# Designing a nanobody against MEMO1 family protein MA_0601

The target is MEMO1 family protein MA_0601 from Methanosarcina acetivorans.

Target sequence: MEMRQPAVAGQFYPLHCENLEKELTRCFEGLEIREREVFGAVCPHAGYIYSGKVAAHVYATLPEADTYVLFGPNHTGYGSPVSLSRETWKTPLGTIDVDLELADGFLGSIVDTDELGHTYEHSIEVQLPFLQYRFGRDFKILPICMGMQDKDTAVEVGSLVADLVSESGKRAVIIASSDFTHYETAEHARETDSEVIDAILKLDVPGMYDSLYRRNASVCGYGPIAAMLSASQKLGGSRATLLEYANSGDVSGDMSAVVGYAAIIVE

Starting nanobody, numbered sequentially along the chain: DVQLQASGGGSVQAGGSLRLSCVASQNVFSKGSAGWYRQVPGSQRERVALIWNGRTFYAGSVEGRFTISRDNAKNSIYLQMNNLKPEDSAVYYCRAIEWRSYWGQGTQVTVSS

Folding the sequences together gives this model.
């Protein structure tokens, strides 16, 4: 079995197991673990110092599942337009297997098996320690990296995932990895992000894309979010909730050029 | 509003060649992704060729025979189709991909045995 090595351990999160466990504990401080019937979620993917506490709001609500489907944007430009990984993933907390039964269902689809899309990409990797912290080793993942993020592609990918999950009878939660507006003032980022988030909370995929275009928003994982919304609705999700919104300036002190972070679940 | 006009289809014998063209009314091919898709009646539309991030991708059934290209000065993409087979018969659609997708009206390709 080929193994994907962590690309950003020591950069986005601590390199060593003990320090990573301490950092995760810090991210969950003040939160109550309260499992809800979650079909999908949006989680940020910045360094844990900046966005880990926001991400923890989602992970505090997640139920046990057989498989966690992870959509992330392609920041590197490597791989295929939509890249699936089949390798075992390694983090400082151990290994996580890919759900190969679900992965086999993509043969001939728009989703290609291409490990190069994942090798250097942090967006999905940074989610994994949160899952391991909550659930140990009793789960699998389905990592899908999206380079093409237009509405038609995202809806197609989300629909495929929903169909495969339904046919399998497996319990699954779909996690979209995305930061929000990049490098604007905190005020402007909040204004822009609020409009995009309002569309997400309405489960309105076309409206989300209209908002992104109208605001020229720099939401890195808008395709992942659209795919998650499409899949969640198909699986029975009907209500979206914003659990937390913050920005990088809340940590750095620099409110003139922030990155927005949102924690969102679909029930 | 962006409009795509596909042309160059027609009838050809197996082993022949055709060149499809797609012209956009606005400059949508220069920074986005672009592709050619085909559809046989009763089937789903399938991706044939794609330009993404400066690289090209092909369906396995056409690799080595088809070549996608782009001319940004003419707001156009092309599909050179060589060594055509009867199973290549379909309506071919061009696609421009930005925040949304824009589709051409299609052009019929018919390959006789």
């Amino acid at each position: 079995m080929e193994m994907r090595q962590p690309a950003v351990a020591g950069q986005f999160y601590p390199l060593h197991c003990e320090n990573l466990e301490k950092e995760l504990t810090r991210c969950f401080e003040g939160l109550e673990i309260r499992e809800r019937e979650v079909f999908g979620a949006v989680c940020p993917h910045a360094g844990y110092i900046y966005s880990g506490k926001v991400a923890a709001h989602v992970y505090a609500t997640l139920p046990e599942a057989d498989t966690y489907v992870l959509f992330g944007p392609n920041h590197t430009g490597y791989g295929s337009p939509v890249s699936l990984s089949r390798e075992t993933w390694k983090t400082p907390l151990g290994t996580i297997d890919v759900d190969l039964e679900l992965a086999d269902g993509f043969l001939g689809s728009i989703v290609d098996t291409d490990e190069l899309g994942h090798t250097y990409e942090h967006s999905i990797e940074v989610q994994l320690p949160f899952l391991q912290y909550r659930f140990g080793r009793d789960f699998k993942i389905l990592p899908i990296c999206m380079g093409m993020q237009d509405k038609d592609t995202a809806v197609e990918v989300g629909s495929l995932v929903a169909d495969l999950v339904s046919e399998s009878g497996k319990r699954a939660v779909i996690i979209a990895s995305s930061d929000f507006t990049h490098y604007e003032t905190a005020e402007h980022a909040r204004e822009t992000d609020s409009e995009v988030i309002d569309a997400i909370l309405k489960l309105d995929v076309p409206g989300m894309y209209d908002s992104l275009y109208r605001r020229n928003a720099s939401v890195c994982g808008y395709g992942p979010i659209a795919a998650m919304l499409s899949a969640s609705q198909k699986l029975g999700g009907s209500r979206a909730t914003l659990l937390e919104y913050a920005n990088s300036g809340d940590v750095s002190g620099d409110m003139s050029a922030v990155v927005g972070y949102a924690a969102i679940i679909v029930e | 509003d962006v409009q795509l006009q596909a042309s160059g289809g027609g009838s050809v014998q197996a082993g022949g060649s055709l060149r499809l063209s797609c012209v956009a009314s606005q400059n949508v091919f220069s920074k986005g992704s672009a592709g050619w898709y085909r559809q046989v009646p009763g089937s789903q539309r399938e991706r044939v060729a794609l330009i993404w991030n400066g690289r090209t991708f092909y369906a396995g059934s056409v690799e080595g025979r088809f070549t996608i290209s782009r001319d940004n000065a003419k707001n156009s993409i092309y599909l050179q189709m060589n060594n055509l087979k009867p199973e290549d018969s379909a309506v071919y659609y061009c696609r421009a991909i930005e925040w949304r997708s824009y589709w051409g009206q299609g052009t019929q390709v018919t390959v006789s045995s």

All structures and binding effects here are computed predictions, with no experimental measurement behind them.

## 1. R55→W

R55, in the binder's CDR2, hydrogen-bonds to the backbone of target G77 and G79. What happens when tryptophan takes its place?

Predicted affinity falls, and the model cannot place the mutant with confidence. Arginine's long, flexible side chain ends in hydrogen-bond donors suited to exposed backbone carbonyls, and a rigid indole probably cannot reach them in the same way. The starting design remains the template on which swaps are made.

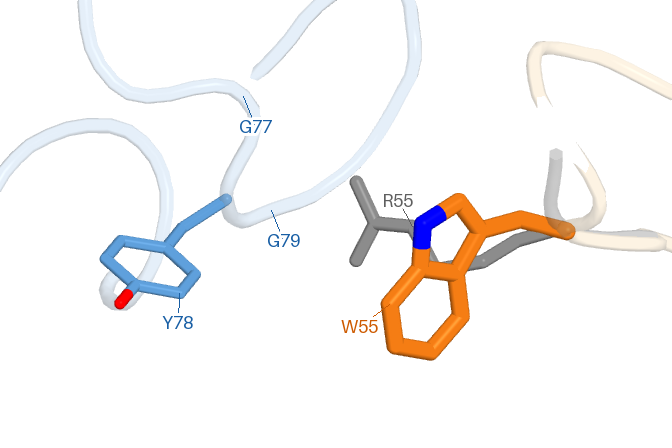
R55→W laid onto the earlier design's pose near target G77, Y78 and G79, with the old side chain gray, the new one orange and target residues blue, as in all close-ups. Only one of the repeated predictions is pictured each time, with dashes for its possible hydrogen bonds; a bond that most other predictions lack is treated as absent in the text.

## 2. W52→I

The binder's W52, also in CDR2, lies against target G77, G79, S80, P81, G147 and M148. How does isoleucine fare here?

The swap is predicted to impair binding and is dropped. No reliable pose emerges. Glycine-rich loops leave their backbone open to a broad, flat ring, and isoleucine, though hydrophobic, likely covers too little of that surface.

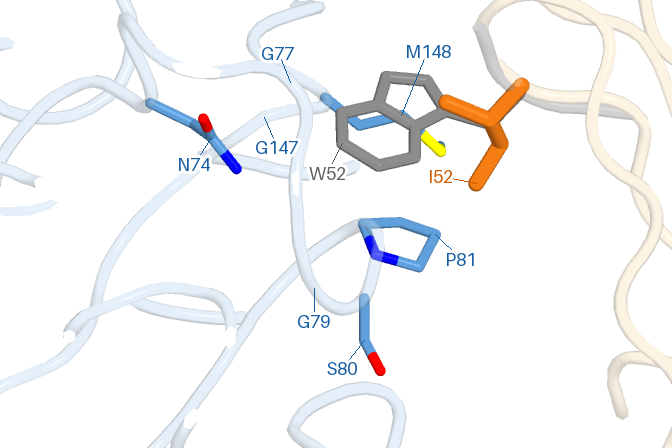
W52→I laid onto the earlier design's pose, beside target residues including G79, P81 and M148.

## 3. S33→Q and R55→S

In the binder, S33 of CDR1 only grazes target M148, while R55 bonds to the backbone of G77 and G79. What follows from lengthening the first and shortening the second?

The modelled interaction gets weaker, so neither swap is kept. The mutant's placement is uncertain. Serine may be too short to replace arginine, and glutamine may crowd M148, but their effects cannot be separated here.

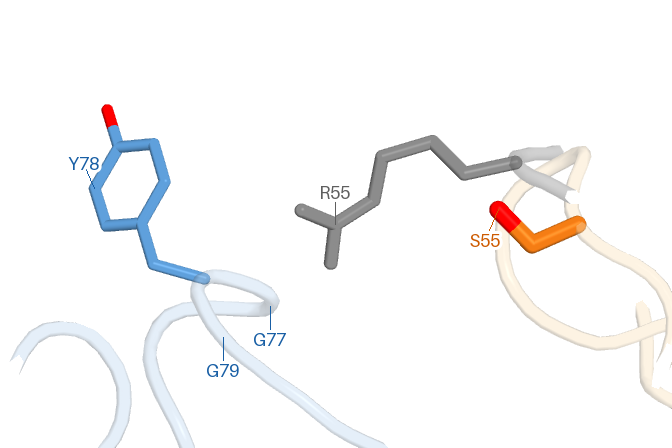
R55→S near target G77, Y78 and G79.

## 4. R55→F

With R55 again bonded to target G77 and G79, what does phenylalanine do in its place?

By the model, this mutant is less likely to bind, and it has no dependable pose. Phenylalanine's side chain donates no hydrogen bonds. Together with the tryptophan and serine mutants, this suggests that the site needs both reach and a polar tip. R55 stays.

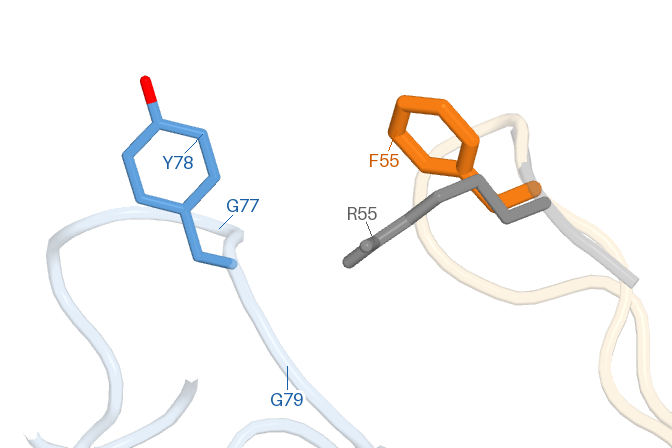
R55→F beside target G77, Y78 and G79.

## 5. N53→G and S101→K

The binder's N53, in CDR2, hydrogen-bonds to the backbone of target G77, and its S101, in CDR3, hydrogen-bonds to target D150. How does the design respond to glycine at 53 and lysine at 101?

Predicted affinity drops, and the template is unchanged. The model settles on no convincing arrangement. Glycine removes the amide that can bond to G77, while lysine, despite its complementary charge, may be too long for serine's close approach to D150. Either swap or both could be responsible.

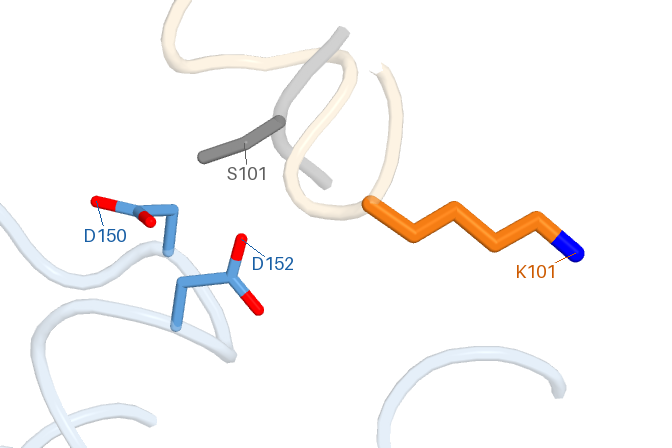
S101→K laid onto the earlier design's pose, near target D150 and D152.

## 6. W99→F and R100→Y

In the binder's CDR3, W99 rests on target L212, Y213 and Y222, and R100 makes only glancing contact with D150 and D210. What comes of phenylalanine at 99 with tyrosine at 100?

The modelled interaction gets stronger, and this mutant becomes the template. F99 keeps tryptophan's partners and adds Y209, while Y100 hydrogen-bonds to D210 and leans on Y213. The smaller ring may sit better in this largely helical, aromatic patch, and tyrosine offers both a ring and a hydroxyl where arginine was little engaged. The gain belongs to the pair, since neither swap is tested alone.

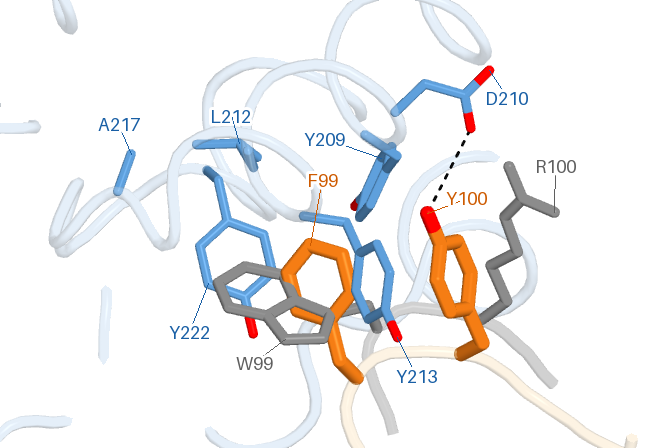
W99→F and R100→Y with target residues including Y209, D210, L212, Y213 and Y222.

## 7. W52→Q

In the new template, the binder's W52 covers target S80, P81, G147 and M148. What is the effect of glutamine here?

Predicted affinity falls sharply, so W52 is retained. The complex cannot be modelled with confidence. As neither polar glutamine nor hydrophobic isoleucine stands in for tryptophan, the large flat ring itself seems to be what matters.

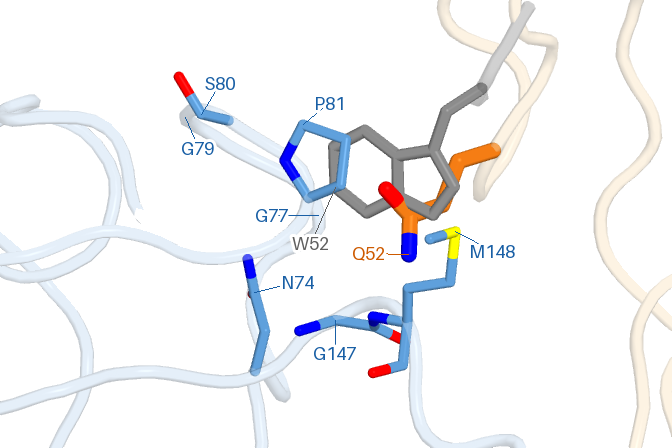
W52→Q beside target residues including S80, P81, G147 and M148.

## 8. I97→A

I97, in the binder's CDR3, presses against target M148 and D150. What happens when it is trimmed to alanine?

The mutant is more likely to bind, by the model, and takes over as the template. A97 touches D150 alone, but contacts form elsewhere: binder S33 now rests on M148, F99 makes a backbone-to-backbone hydrogen bond with target K151, and Y100 bonds to the backbone of target Y209. Removing branched bulk plausibly lets the loops settle closer to the target.

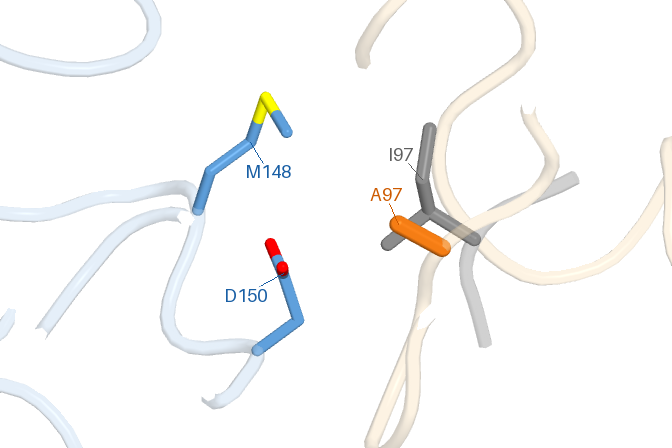
I97→A next to target M148 and D150.

## 9. S101→V

The binder's S101 now hydrogen-bonds to target D150 and D152 and also nestles against D152. How does valine compare?

It is predicted to impair binding severely and is discarded. V101 touches both aspartates but cannot hydrogen-bond to them. F99 also loses its backbone bond to target K151, and Y100 loses its hold on Y209. A nonpolar group against these carboxylates probably unsettles the loop, and the earlier lysine mutant is consistent with a need for something small as well as polar.

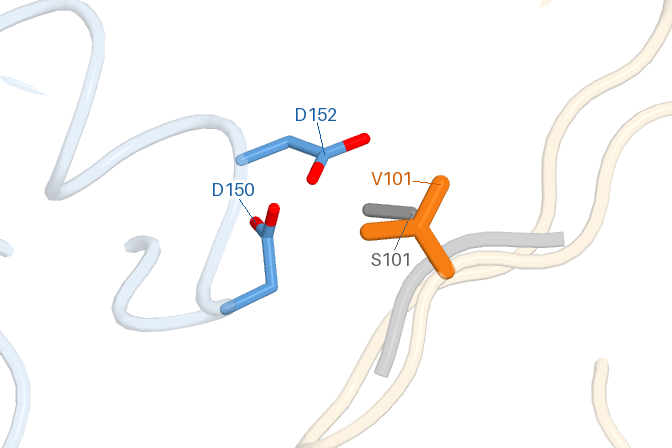
S101→V beside target D150 and D152.

## 10. S33→K

The binder's S33 sits against target M148. What does lysine bring to this position?

The modelled interaction gets much weaker, and the template stands. No trustworthy pose is found. A long, charged side chain likely has too little room beside the methionine, which also offers it no opposite charge.

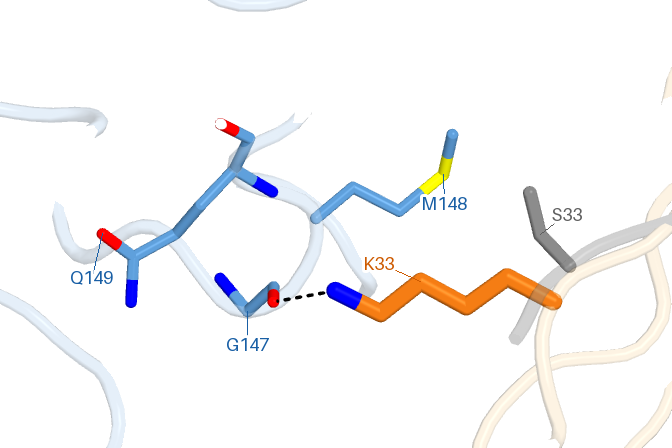
S33→K near target G147, M148 and Q149.

## 11. E98→H

E98, in the binder's CDR3, only brushes target Q149, D150 and Y222. What if it becomes histidine?

Predicted affinity declines, so E98 stays. H98 likewise skims D150 and Y222, and the contacts do not explain the loss. Even a residue with little direct contact can matter to the prediction.

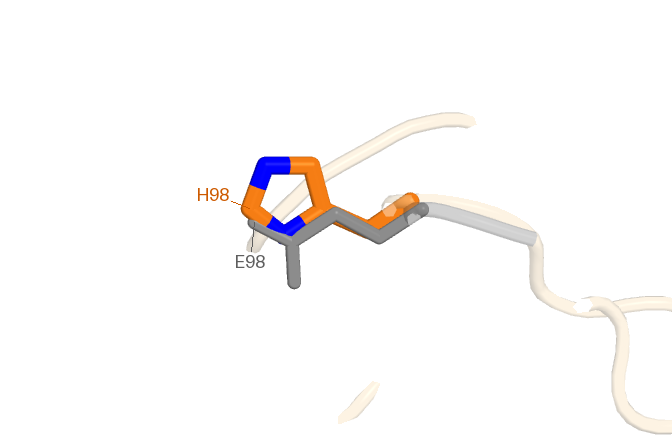
E98→H, with no target residue close enough to be drawn.

## 12. F99→I

The binder's F99 packs against target Y209, L212 and Y222, and its backbone bonds to that of K151. How does isoleucine do in this spot?

The model finds this mutant less likely to bind, and it is set aside. I99 keeps only Y222 as a partner, and Y100's bond to the Y209 backbone also disappears. A short, branched side chain apparently cannot span the patch as a phenyl ring does.

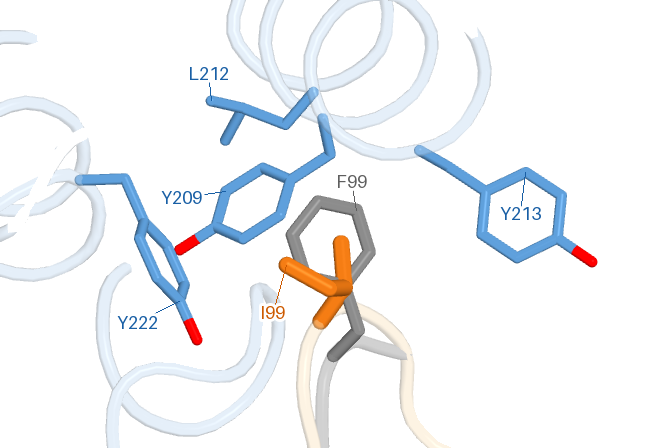
F99→I among target Y209, L212, Y213 and Y222.

## 13. S33→L and A97→P

Binder S33 contacts target M148, and binder A97 contacts target D150. What results from leucine at 33 combined with proline at 97?

Predicted affinity drops steeply, and both swaps are left behind. The binding geometry is uncertain. Leucine may crowd M148, while proline restricts the backbone and removes its amide hydrogen, which could distort CDR3. Their separate shares of the loss are unknown.

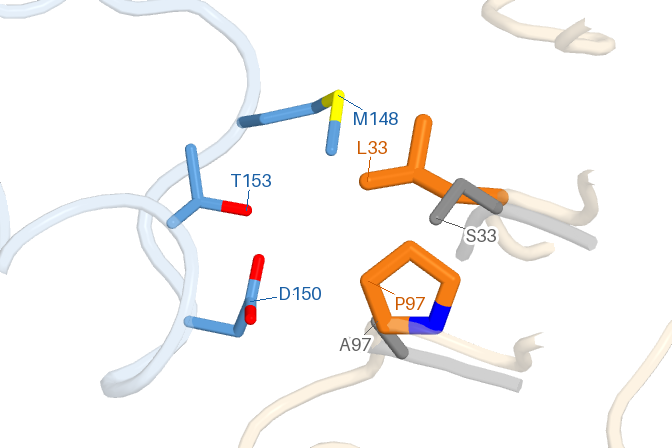
A97→P and S33→L near target M148, D150 and T153.

## 14. S33→G

The template still has S33 against target M148. What happens if glycine removes the side chain altogether?

The swap is predicted to improve binding and enters the template. G33 hardly contacts M148, and the bonds from Y100 to the target's Y209 backbone and from S101 to D152 are lost, so the contacts do not account for the gain. Relief of crowding is a possibility, since every mutant with a larger residue at 33 does worse, though only lysine is tested alone.

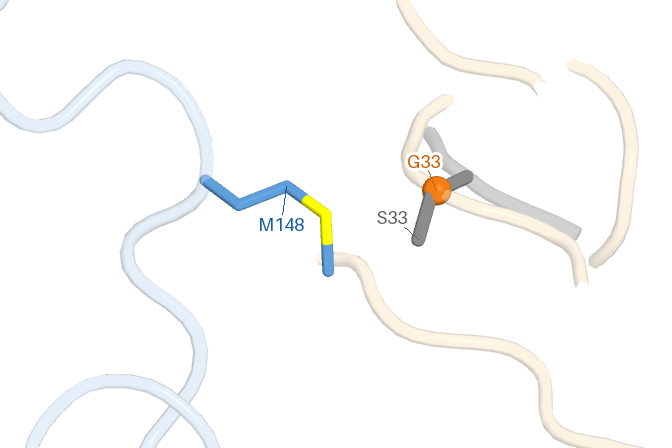
S33→G beside target M148.

## 15. L50→I

L50, in the binder's CDR2, lies on target P81 and M148. How does its isomer isoleucine perform?

Predicted affinity rises, and the swap is carried forward. I50 keeps M148 and trades P81 for target I110. Size and hydrophobicity are essentially unchanged, so branching nearer the backbone probably gives a better fit to this nonpolar surface.

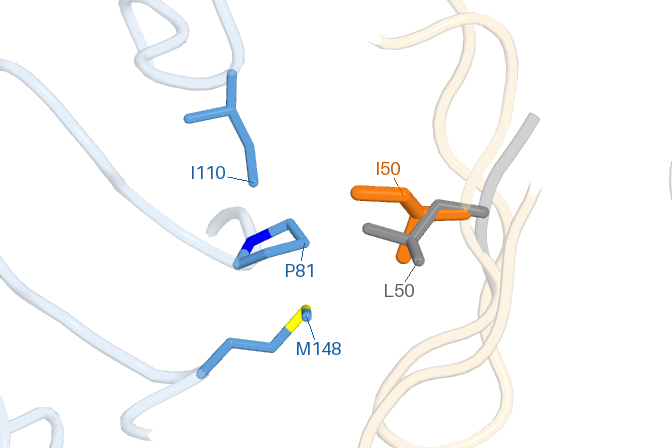
L50→I with target P81, I110 and M148.

## 16. F99→Y

The binder's F99 now meets target Y209, L212, Y213 and Y222 and keeps its backbone bond with K151. What does adding a hydroxyl to the ring do?

The modelled interaction weakens, so F99 remains. Y99 preserves all those contacts, and S101 even regains its bond to target D152, leaving the loss unexplained by contacts. The hydroxyl may be partly buried without a partner.

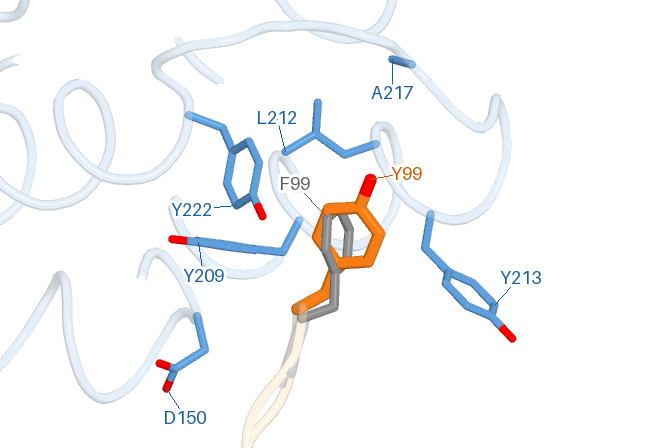
F99→Y among target residues including Y209, L212, Y213 and Y222.

## What the target wants from a binder

The best design is mutant 15, which carries S33→G, L50→I, I97→A, W99→F and R100→Y. It is predicted to bind far better than the starting nanobody, and its interface is modelled with confidence.

Final sequence: DVQLQASGGGSVQAGGSLRLSCVASQNVFSKGGAGWYRQVPGSQRERVAIIWNGRTFYAGSVEGRFTISRDNAKNSIYLQMNNLKPEDSAVYYCRAAEFYSYWGQGTQVTVSS

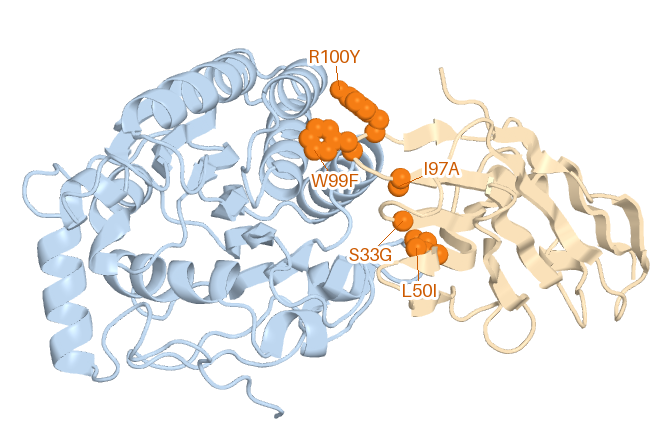
The whole final complex, with the target pale blue, the binder pale orange and side chains that differ from the start as orange spheres.

In the binder's CDR2, the predictions favor tryptophan's broad ring at 52 over target S80, P81, G147 and M148, and arginine's long polar reach at 55 toward the backbone of G77 and G79. Isoleucine at 50 suits target I110 and M148. N53 bonds to G77, and F57 rests on S80 and P81.

In CDR3, they favor phenylalanine at 99 against target Y209, L212, Y213 and Y222, accompanied by tyrosine at 100 bonding to D210. Position 101 appears to need a small hydrogen-bond donor beside target D150 and D152. Near M148 and D150, small residues do best: glycine at 33 and alanine at 97.

Other polar contacts are never varied, so their importance is untested. Binder R95 forms a salt bridge with target D150 and a hydrogen bond with T153. In the framework, R47 pairs with target D112, Y37 bonds to E156 and W103 bonds to D152.

The predictions argue against bulk at 33, replacing W52 or R55, histidine at 98, isoleucine or tyrosine at 99, and a nonpolar side chain at 101.